# Reading a charged, ridged patch: an antibody Fv against the C1s CUB domain

The target is the CUB domain of human complement C1s, a serine protease that helps start the classical complement pathway. The site mixes very different neighbours. Asp70 and Arg71, opposite in charge, sit side by side. Val65, Val67 and Ile97 offer a greasy strand surface, while Gly74, Pro75 and Tyr76 form a loop with little side-chain charge to grip. A binder must satisfy the charges without burying them against the wrong partner, and still fit the nonpolar parts.

Target sequence: CSGDVFTALIGEIASPNYPKPYPENSRCEYQIRLEKGFQVVVTLRREDFDVEAADSAGNCLDSLVFVAGDRQFGPYCGHGFPGPLNIETKSNALDIIFQTDLTGQKKGWKLRYHGD

The binder is an antibody Fv. Its residues carry the prefix H: (heavy chain) or L: (light chain); residues without a prefix belong to the target. Numbering is sequential along each chain, not an antibody scheme.

Starting binder: VH: QVQLVQSGAEVKKPGASVKVSCKASGYTFTSYGIHWVRQAPGQGLEWMGTILPLVGKPNYAQKFQGRVSMTRDTSTSTVYMELSSLRYEDTAVYYCAREPGFDPNSPYGYGYIYFAYWGQGTLVTVSS VL: QSVLTQPASVSGSPGQSITISCTGTSSDVGRYGYVSWYQQHPGKAPKLMIYEDSKRASGVSSRFSGSKSGNTASLTISGLQAEDEADYYCFSDASFSYRVFGGGTKLTVL

Predicted starting complex, target first:
Amino acid sequence: CSGDVFTALIGEIASPNYPKPYPENSRCEYQIRLEKGFQVVVTLRREDFDVEAADSAGNCLDSLVFVAGDRQFGPYCGHGFPGPLNIETKSNALDIIFQTDLTGQKKGWKLRYHGD
Amino acid sequence: QVQLVQSGAEVKKPGASVKVSCKASGYTFTSYGIHWVRQAPGQGLEWMGTILPLVGKPNYAQKFQGRVSMTRDTSTSTVYMELSSLRYEDTAVYYCAREPGFDPNSPYGYGYIYFAYWGQGTLVTVSS
Amino acid sequence: QSVLTQPASVSGSPGQSITISCTGTSSDVGRYGYVSWYQQHPGKAPKLMIYEDSKRASGVSSRFSGSKSGNTASLTISGLQAEDEADYYCFSDASFSYRVFGGGTKLTVL
Repeated sequence: CSGDVFTALIGEIASPNYPKPYPENSRCEYQIRLEKGFQVVVTLRREDFDVEAADSAGNCLDSLVFVAGDRQFGPYCGHGFPGPLNIETKSNALDIIFQTDLTGQKKGWKLRYHGD
Repeated sequence: QVQLVQSGAEVKKPGASVKVSCKASGYTFTSYGIHWVRQAPGQGLEWMGTILPLVGKPNYAQKFQGRVSMTRDTSTSTVYMELSSLRYEDTAVYYCAREPGFDPNSPYGYGYIYFAYWGQGTLVTVSS
Repeated sequence: QSVLTQPASVSGSPGQSITISCTGTSSDVGRYGYVSWYQQHPGKAPKLMIYEDSKRASGVSSRFSGSKSGNTASLTISGLQAEDEADYYCFSDASFSYRVFGGGTKLTVL
């Protein structure tokens, strides 16, 4: 689940096996690379996200993170996407990182992206 | 409970390099970016750059491109800043500081950067 | 490489209100950026006072308030006290991914 590079102006990306449970002890990396002049906009519906909830200290054990340049969106976890419906990254390049631990597993996530 | 503890003061000669460490505790190290800010004696604060520990990806202020390197060791929850080709004007107190991370109420889907947690500072003196 | 403009010094008497300005552009202080303010006593690390233009950091007295109008951010300290004597810095994080401090303002309490 690493090394995938997405260059289309519109696309859909999901966790492994979605909507079946995602695997434990994994690090998945996805790259979106659009032409300069476009920004990547990520759309992630609340119901299309179920990742193991944070621990009692508020730390995500399994997490979805977006990295655009030196800006990090997330970590995100829990039942239902806690971020906004649309994330405007202000970058033509986005790295998507999904890391999982040994905890109980959920269905994962599905997002759409487009160039703007 | 968040703590950033920096390495001790250093004295270096012009042309040398210095490597300052910043050990984090009290939070999940990879969830937040770490920034470096310096302050020359009697001068203001100067942002040097940042590193995202999750991916090890640095971003440097233009002024320091080519002379600064920021790295991290996730196994020890430590960030490093190395400044090379030292000059007298690099004499300063060097601080590490933690960004706030994600803010779900942001209109752009990301948190804005501010520094609530600071290391104690590391004095680097460049002298002959 | 730009530095946000702050007055080099301001002064006030105990009990008065003072305002420290921080002027930049629409790209840093204005529409596309957010400003935070830091207090620094001699020999100490900076302390966050205000973030996201006007939000007070945890444990900061309500005597401190932040505001922004156009390309100018302002830190206002009411009921000035001796311990407020320090250096004050504004900082901008703008949507264009660069970060800059103001030049700093020395506040003297007379």

At the start, L:Asp93 paired with Arg71 and L:Arg99 with Asp70, both as salt bridges. H:Thr50, H:Leu52 and H:Asn59 lay against Asp70, H:Leu54 covered Val65, and H:Tyr110 sat on Arg71 and Phe73. The structures are models, and every verdict on binding is a prediction computed from them, not a measurement.

## Round 1: H:Y108R

H:Y108R was predicted to be neutral, and the running best stayed as it was. H:Tyr108, in CDR-H3, had only grazed Phe73, Ile87 and Glu88 on the target. H:Arg108 made no lasting contact at all. Probably little changed because the tyrosine had contributed little.

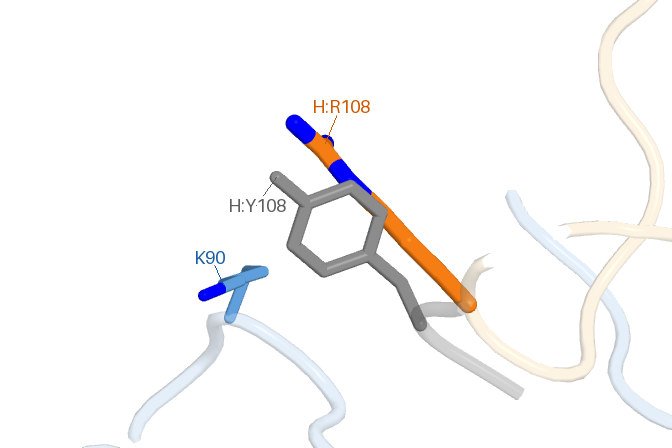
H:Y108R beside the target's Lys90, with the old side chain in gray, the new one in orange and the target in blue. Each close-up shows one of several predicted models, with close polar atoms joined by dashes; only those that persist from model to model count as bonds in the text.

## Round 2: H:T50Y

The mutation H:T50Y was predicted to be strongly deleterious and was dropped. H:Thr50, in CDR-H2, rested against Asp70. With tyrosine there, the model offered no placement reliable enough to read contacts from. A likely reason is size: a bulky ring replaced a small side chain at a close contact.

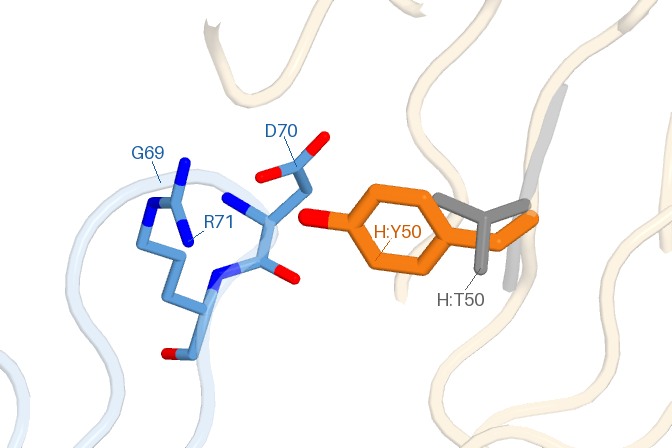
H:T50Y laid onto the earlier design's pose, near Gly69, Asp70 and Arg71.

## Round 3: H:Y32A

H:Y32A was predicted to improve binding, so alanine at H:32 was carried forward. The CDR-H1 tyrosine had no steady target contact, and H:Ala32 only skimmed Gln72. The contacts therefore don't explain the gain; removing a large side chain may have eased the fit nearby.

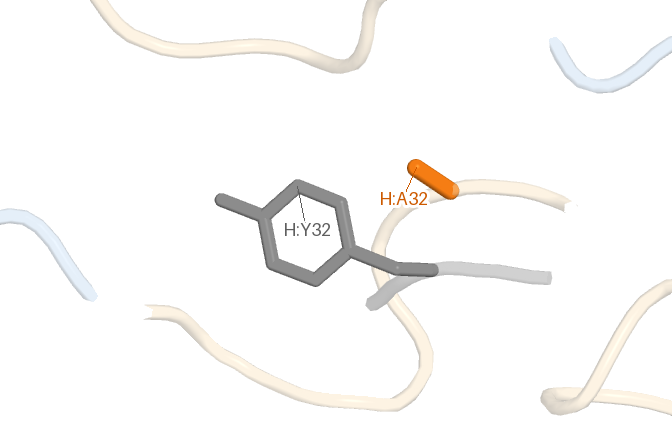
H:Y32A in CDR-H1, where no target residue is close enough to be drawn.

## Round 4: L:R99M

L:R99M was predicted to impair binding severely, and arginine was kept. In CDR-L3, L:Arg99 formed a salt bridge with Asp70, despite lying near the like-charged Arg71. Methionine is uncharged and cannot replace that bridge, which probably accounts for much of the loss. The variant's own pose was too uncertain to show what took its place.

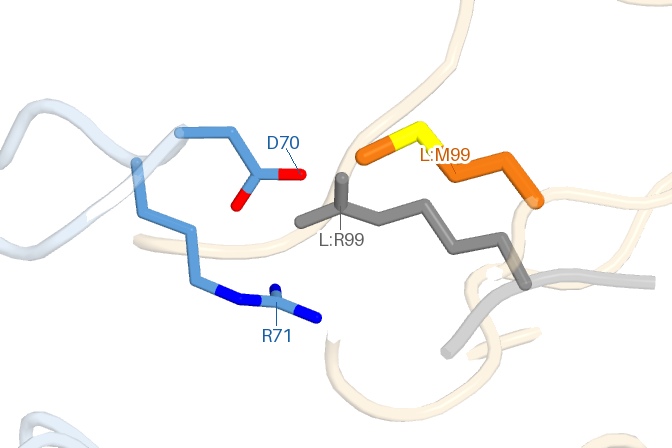
L:R99M beside the target's Asp70 and Arg71.

## Round 5: H:S31D + H:F102L + H:Y114R + L:D93H

Together, these four mutations were predicted to be strongly deleterious, and none was kept. Before the change, H:Ser31 made a backbone hydrogen bond to Gln72 and touched Pro75; H:Phe102 covered Gly74, Pro75, Tyr76 and Pro82; and L:Asp93 held Arg71 in a salt bridge. H:Tyr114 had no steady contact. The new complex could not be placed with confidence. Losing the acidic partner of Arg71 is a plausible contributor, but the blame cannot be divided among the four.

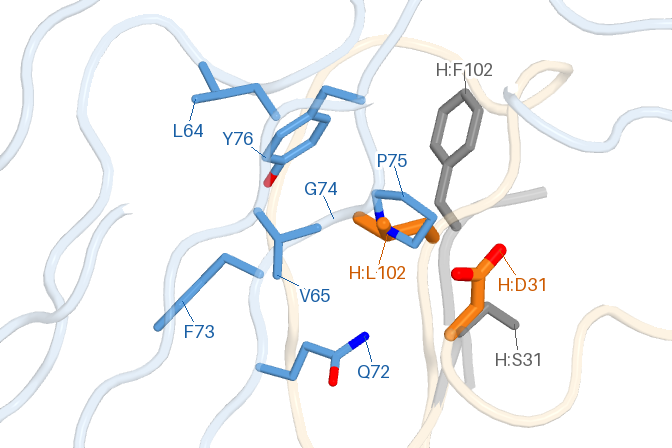
H:S31D and H:F102L laid onto the earlier design's pose, near Leu64, Val65, Gln72, Phe73, Gly74, Pro75 and Tyr76.

## Round 6: L:F96D

This CDR-L3 mutation was predicted to be beneficial, and L:Asp96 joined H:Ala32 in the running best. L:Phe96 had lightly touched Arg71, Lys90 and Ser91; L:Asp96 held no steady contact. An acidic residue may simply suit the neighbourhood of basic Arg71 and Lys90 better than an aromatic one, though no direct bond supports this.

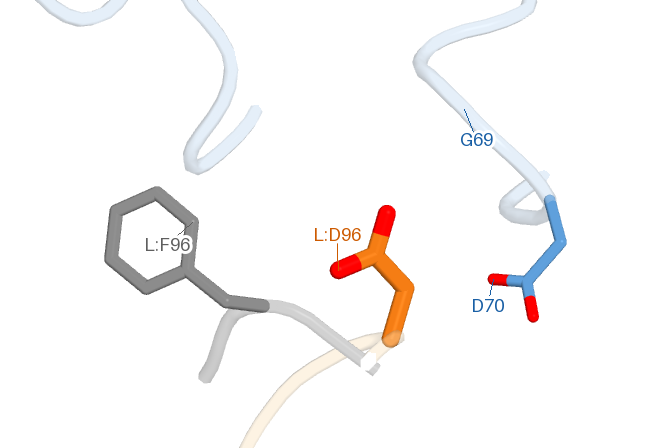
L:F96D near Gly69 and Asp70, with the old binder laid onto the new pose.

## Round 7: H:L54I + H:K57R + H:F102P + H:Y108G

As a set, the four mutations were predicted to improve binding, and all were carried forward. H:Ile54 kept the contact of H:Leu54 with Val65 and Ile97 and added a backbone hydrogen bond to Arg27. H:Lys57 had only brushed Gly69, whereas H:Arg57 bonded to that residue's backbone and formed a salt bridge with Asp95. H:Pro102 exchanged phenylalanine's contacts with Gly74, Tyr76 and Pro82 for one with Pro75. Position H:108 touched nothing steadily before or after. Nearby, H:Tyr110 gained packing and a hydrogen bond at Pro75, and H:Gly111 gained a backbone bond with Gln72. The new contacts fit the gain, but this round alone cannot say which mutation earned it.

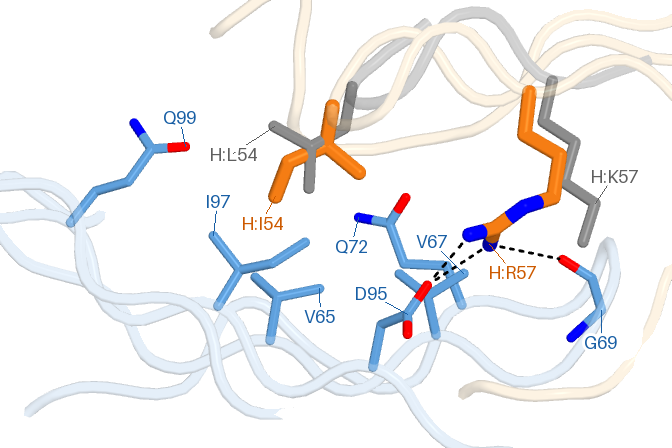
H:L54I and H:K57R near Val65, Val67, Gly69, Gln72, Asp95, Ile97 and Gln99.

## Round 8: H:P102F

Restoring phenylalanine by H:P102F was predicted to impair binding, so proline stayed. H:Phe102 recovered its contacts with Gly74, Tyr76 and Pro82, but H:Tyr110 lost its packing on Gly74 and Pro75 and its bond to the Pro75 backbone. The larger ring probably displaced the tyrosine's better arrangement.

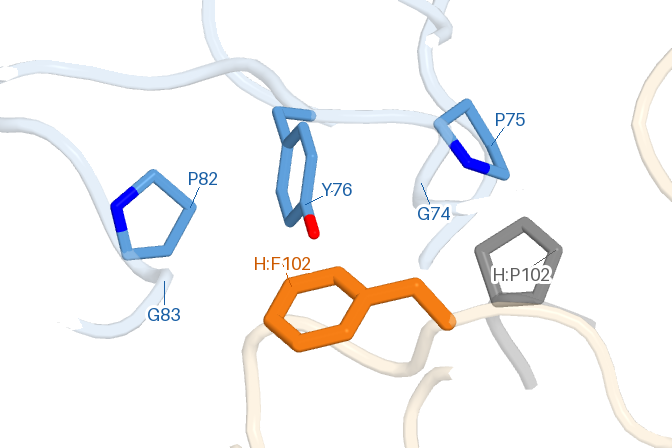
H:P102F near Gly74, Pro75, Tyr76, Pro82 and Gly83, with the old binder laid onto the new pose.

## Round 9: H:T28A

H:T28A was predicted to be neutral, and the running best was unchanged. Both H:Thr28 and H:Ala28, in CDR-H1, made only slight contact with Asn59. In this design, the threonine's hydroxyl apparently added little.

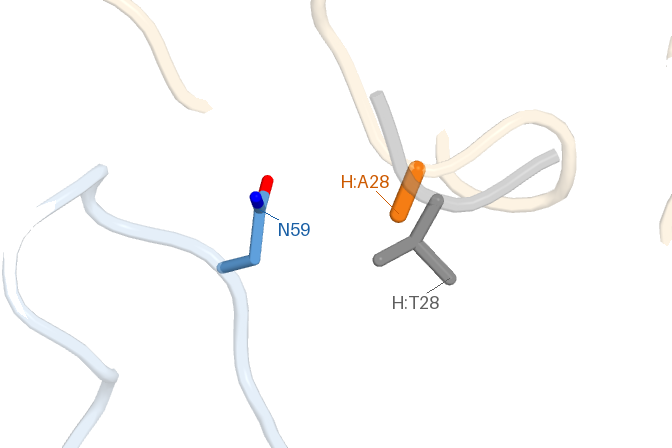
H:T28A beside the target's Asn59.

## Round 10: H:S31F

For H:S31F the prediction was again neutral, and serine was retained. H:Phe31 kept the backbone bond to Gln72 and the contact with Pro75, and reached Cys60 and Ser63 as well. Meanwhile, H:Tyr110 lost its bond to the Pro75 backbone. The added contact and the lost bond may roughly have cancelled.

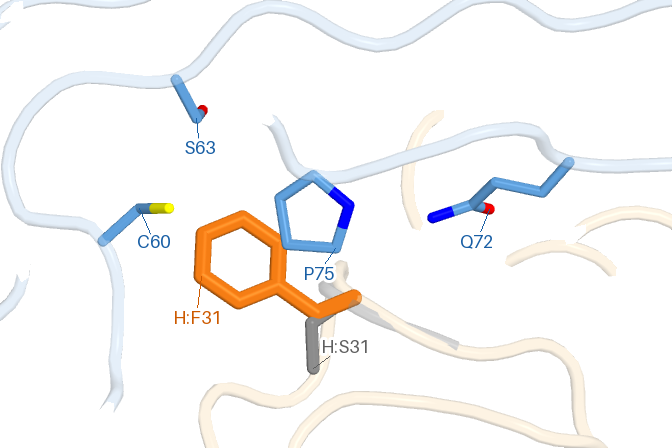
H:S31F near Cys60, Ser63, Gln72 and Pro75.

## Round 11: H:S31T

H:S31T was predicted to be deleterious and was not kept. H:Thr31 still touched Pro75 but lost the backbone bond to Gln72. H:Ile54 lost its backbone bond to Arg27 and its contact with Ile97, while H:Tyr110 bonded to the backbone of Gly74 instead of Pro75. The lost hydrogen bonds probably outweighed the one gained.

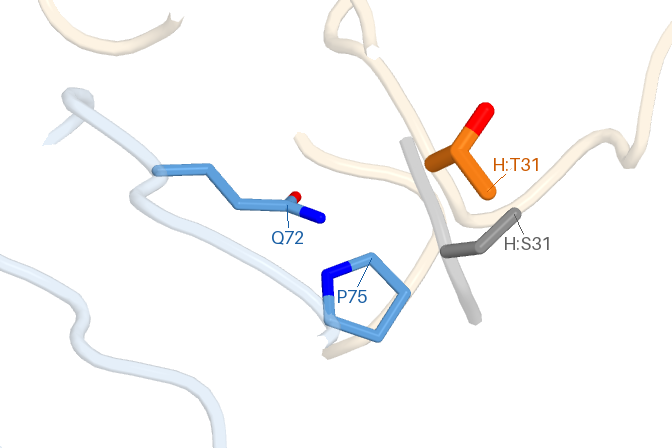
H:S31T beside the target's Gln72 and Pro75.

## Round 12: L:D96H

L:D96H was predicted to impair binding, leaving L:Asp96 in place. The aspartate had barely met Asp70; the histidine barely met Asp70 and Arg71. Losing a negative charge near Arg71 may explain the drop, in keeping with Round 6, but such faint contacts prove little.

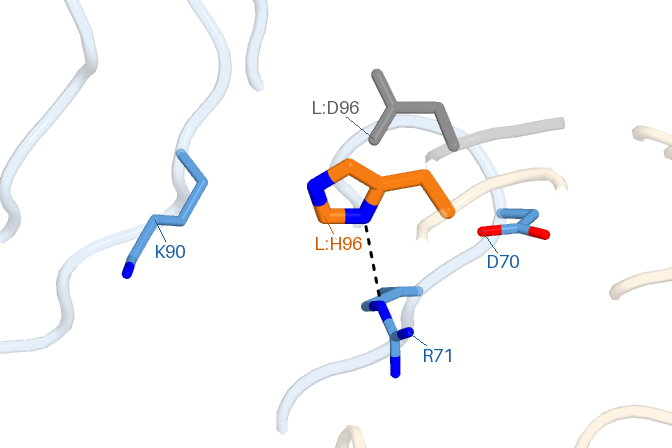
L:D96H near Asp70, Arg71 and Lys90.

## Round 13: H:G33R

The CDR-H1 mutation H:G33R was predicted to be strongly deleterious and was rejected. H:Gly33 had no steady contact. H:Arg33 gained a hydrogen bond to the Asp70 backbone, yet lay close to like-charged Arg71. H:Thr30 lost its backbone bond to Gln72, and H:Tyr110 lost its packing and bond at Pro75. A large, positive side chain was probably a poor fit here, whatever bond it made.

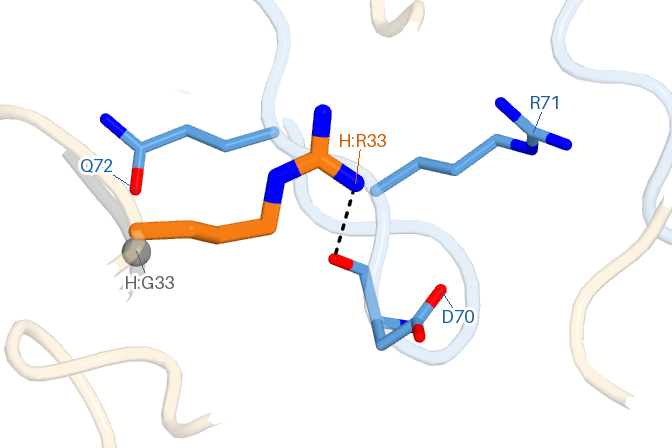
H:G33R near Asp70, Arg71 and Gln72.

## Round 14: H:A32S

H:A32S was predicted to be deleterious, and alanine stayed. Both residues only skimmed Gln72, but with serine H:Gly111 lost its backbone bond with Gln72. That loss fits the result, though the contacts don't show why so small a change caused it.

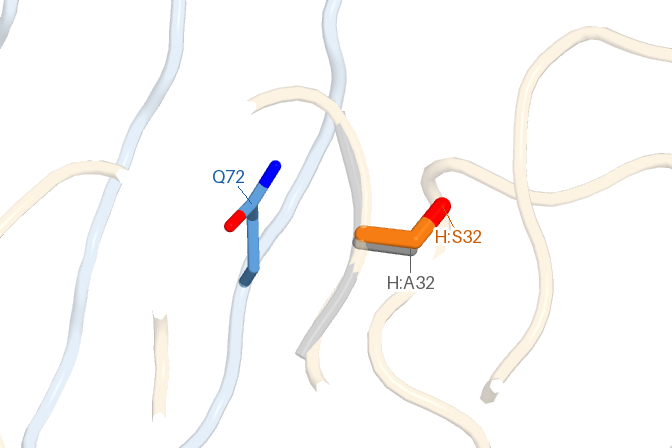
H:A32S beside the target's Gln72.

## Round 15: H:R57K

H:R57K was predicted to be neutral, and arginine was kept. H:Lys57 held no steady contact, giving up both the bond to the Gly69 backbone and the salt bridge with Asp95. Evidently the model gave those contacts little net value, perhaps because they sat at a solvent-exposed edge.

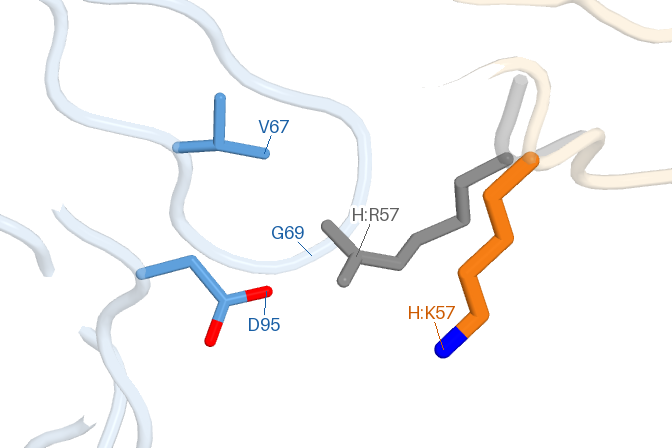
H:R57K near Val67, Gly69 and Asp95.

## Round 16: H:S31D + H:A32Y + H:I54L + L:D96F

This combination was predicted to impair binding severely, and the running best stood. H:Asp31 kept serine's contacts with Gln72 and Pro75. H:Tyr32 and L:Phe96 had no steady contact, and H:Leu54 kept Val65 and Ile97 but lost the backbone bond to Arg27. The whole pose shifted: L:Ala94 gained a backbone bond to Arg71, while H:Tyr110 lost its hold on Gly74 and Pro75. That lost hold may account for part of the drop, but no single mutation can be blamed.

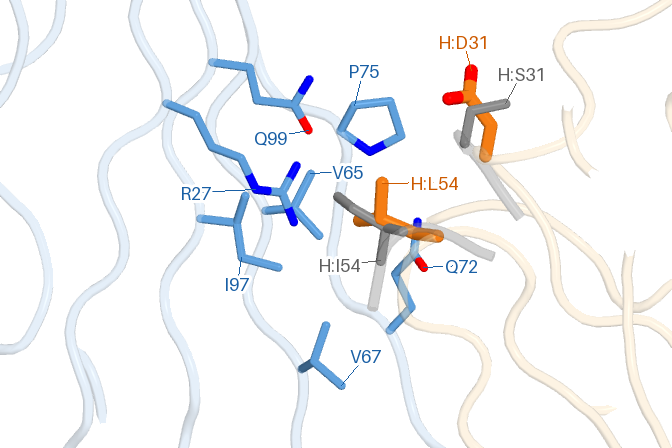
H:S31D and H:I54L near Arg27, Val65, Val67, Gln72, Pro75, Ile97 and Gln99.

## The final design

The best design overall was the one reached in Round 7, carrying H:Y32A, H:L54I, H:K57R, H:F102P, H:Y108G and L:F96D. It is predicted to bind far better than the start.

Final binder: VH: QVQLVQSGAEVKKPGASVKVSCKASGYTFTSAGIHWVRQAPGQGLEWMGTILPIVGRPNYAQKFQGRVSMTRDTSTSTVYMELSSLRYEDTAVYYCAREPGPDPNSPGGYGYIYFAYWGQGTLVTVSS VL: QSVLTQPASVSGSPGQSITISCTGTSSDVGRYGYVSWYQQHPGKAPKLMIYEDSKRASGVSSRFSGSKSGNTASLTISGLQAEDEADYYCFSDASDSYRVFGGGTKLTVL

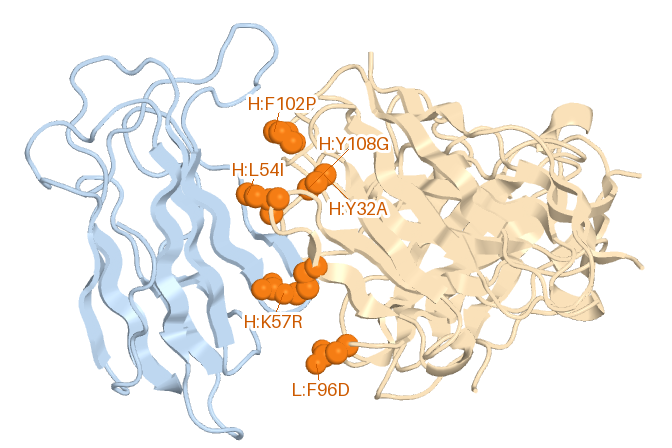
The whole final complex, target in pale blue and binder in pale orange, with the side chains that differ from the start as orange spheres.

## What this target wants from a binder

The predictions favor matching the charged pair first. L:Arg99 facing Asp70 is the clearest need, since methionine failed there alone. An acidic L:Asp93 facing Arg71 makes chemical sense, but it was changed only within a group. At L:96, aspartate was favored over phenylalanine and histidine.

Near Asp70 and Gln72, the heavy chain did best with small residues: threonine rather than tyrosine at H:50, glycine rather than arginine at H:33, and alanine rather than serine at H:32. H:31 is subtler. Serine and phenylalanine scored alike, threonine did worse, and aspartate appeared only in failing groups, so size alone does not decide it.

At the Pro75 loop, proline at H:102 was favored over phenylalanine, seemingly by letting H:Tyr110 settle there. Isoleucine at H:54 suits the Val65 and Ile97 surface, though its advantage over leucine was never isolated. H:28, H:57 and H:108 look permissive: a new contact there need not bring a predicted gain.

The thing to avoid is bulk or misplaced charge that disturbs H:Tyr110 or the backbone bonds to Gln72, even when the new side chain finds a contact of its own.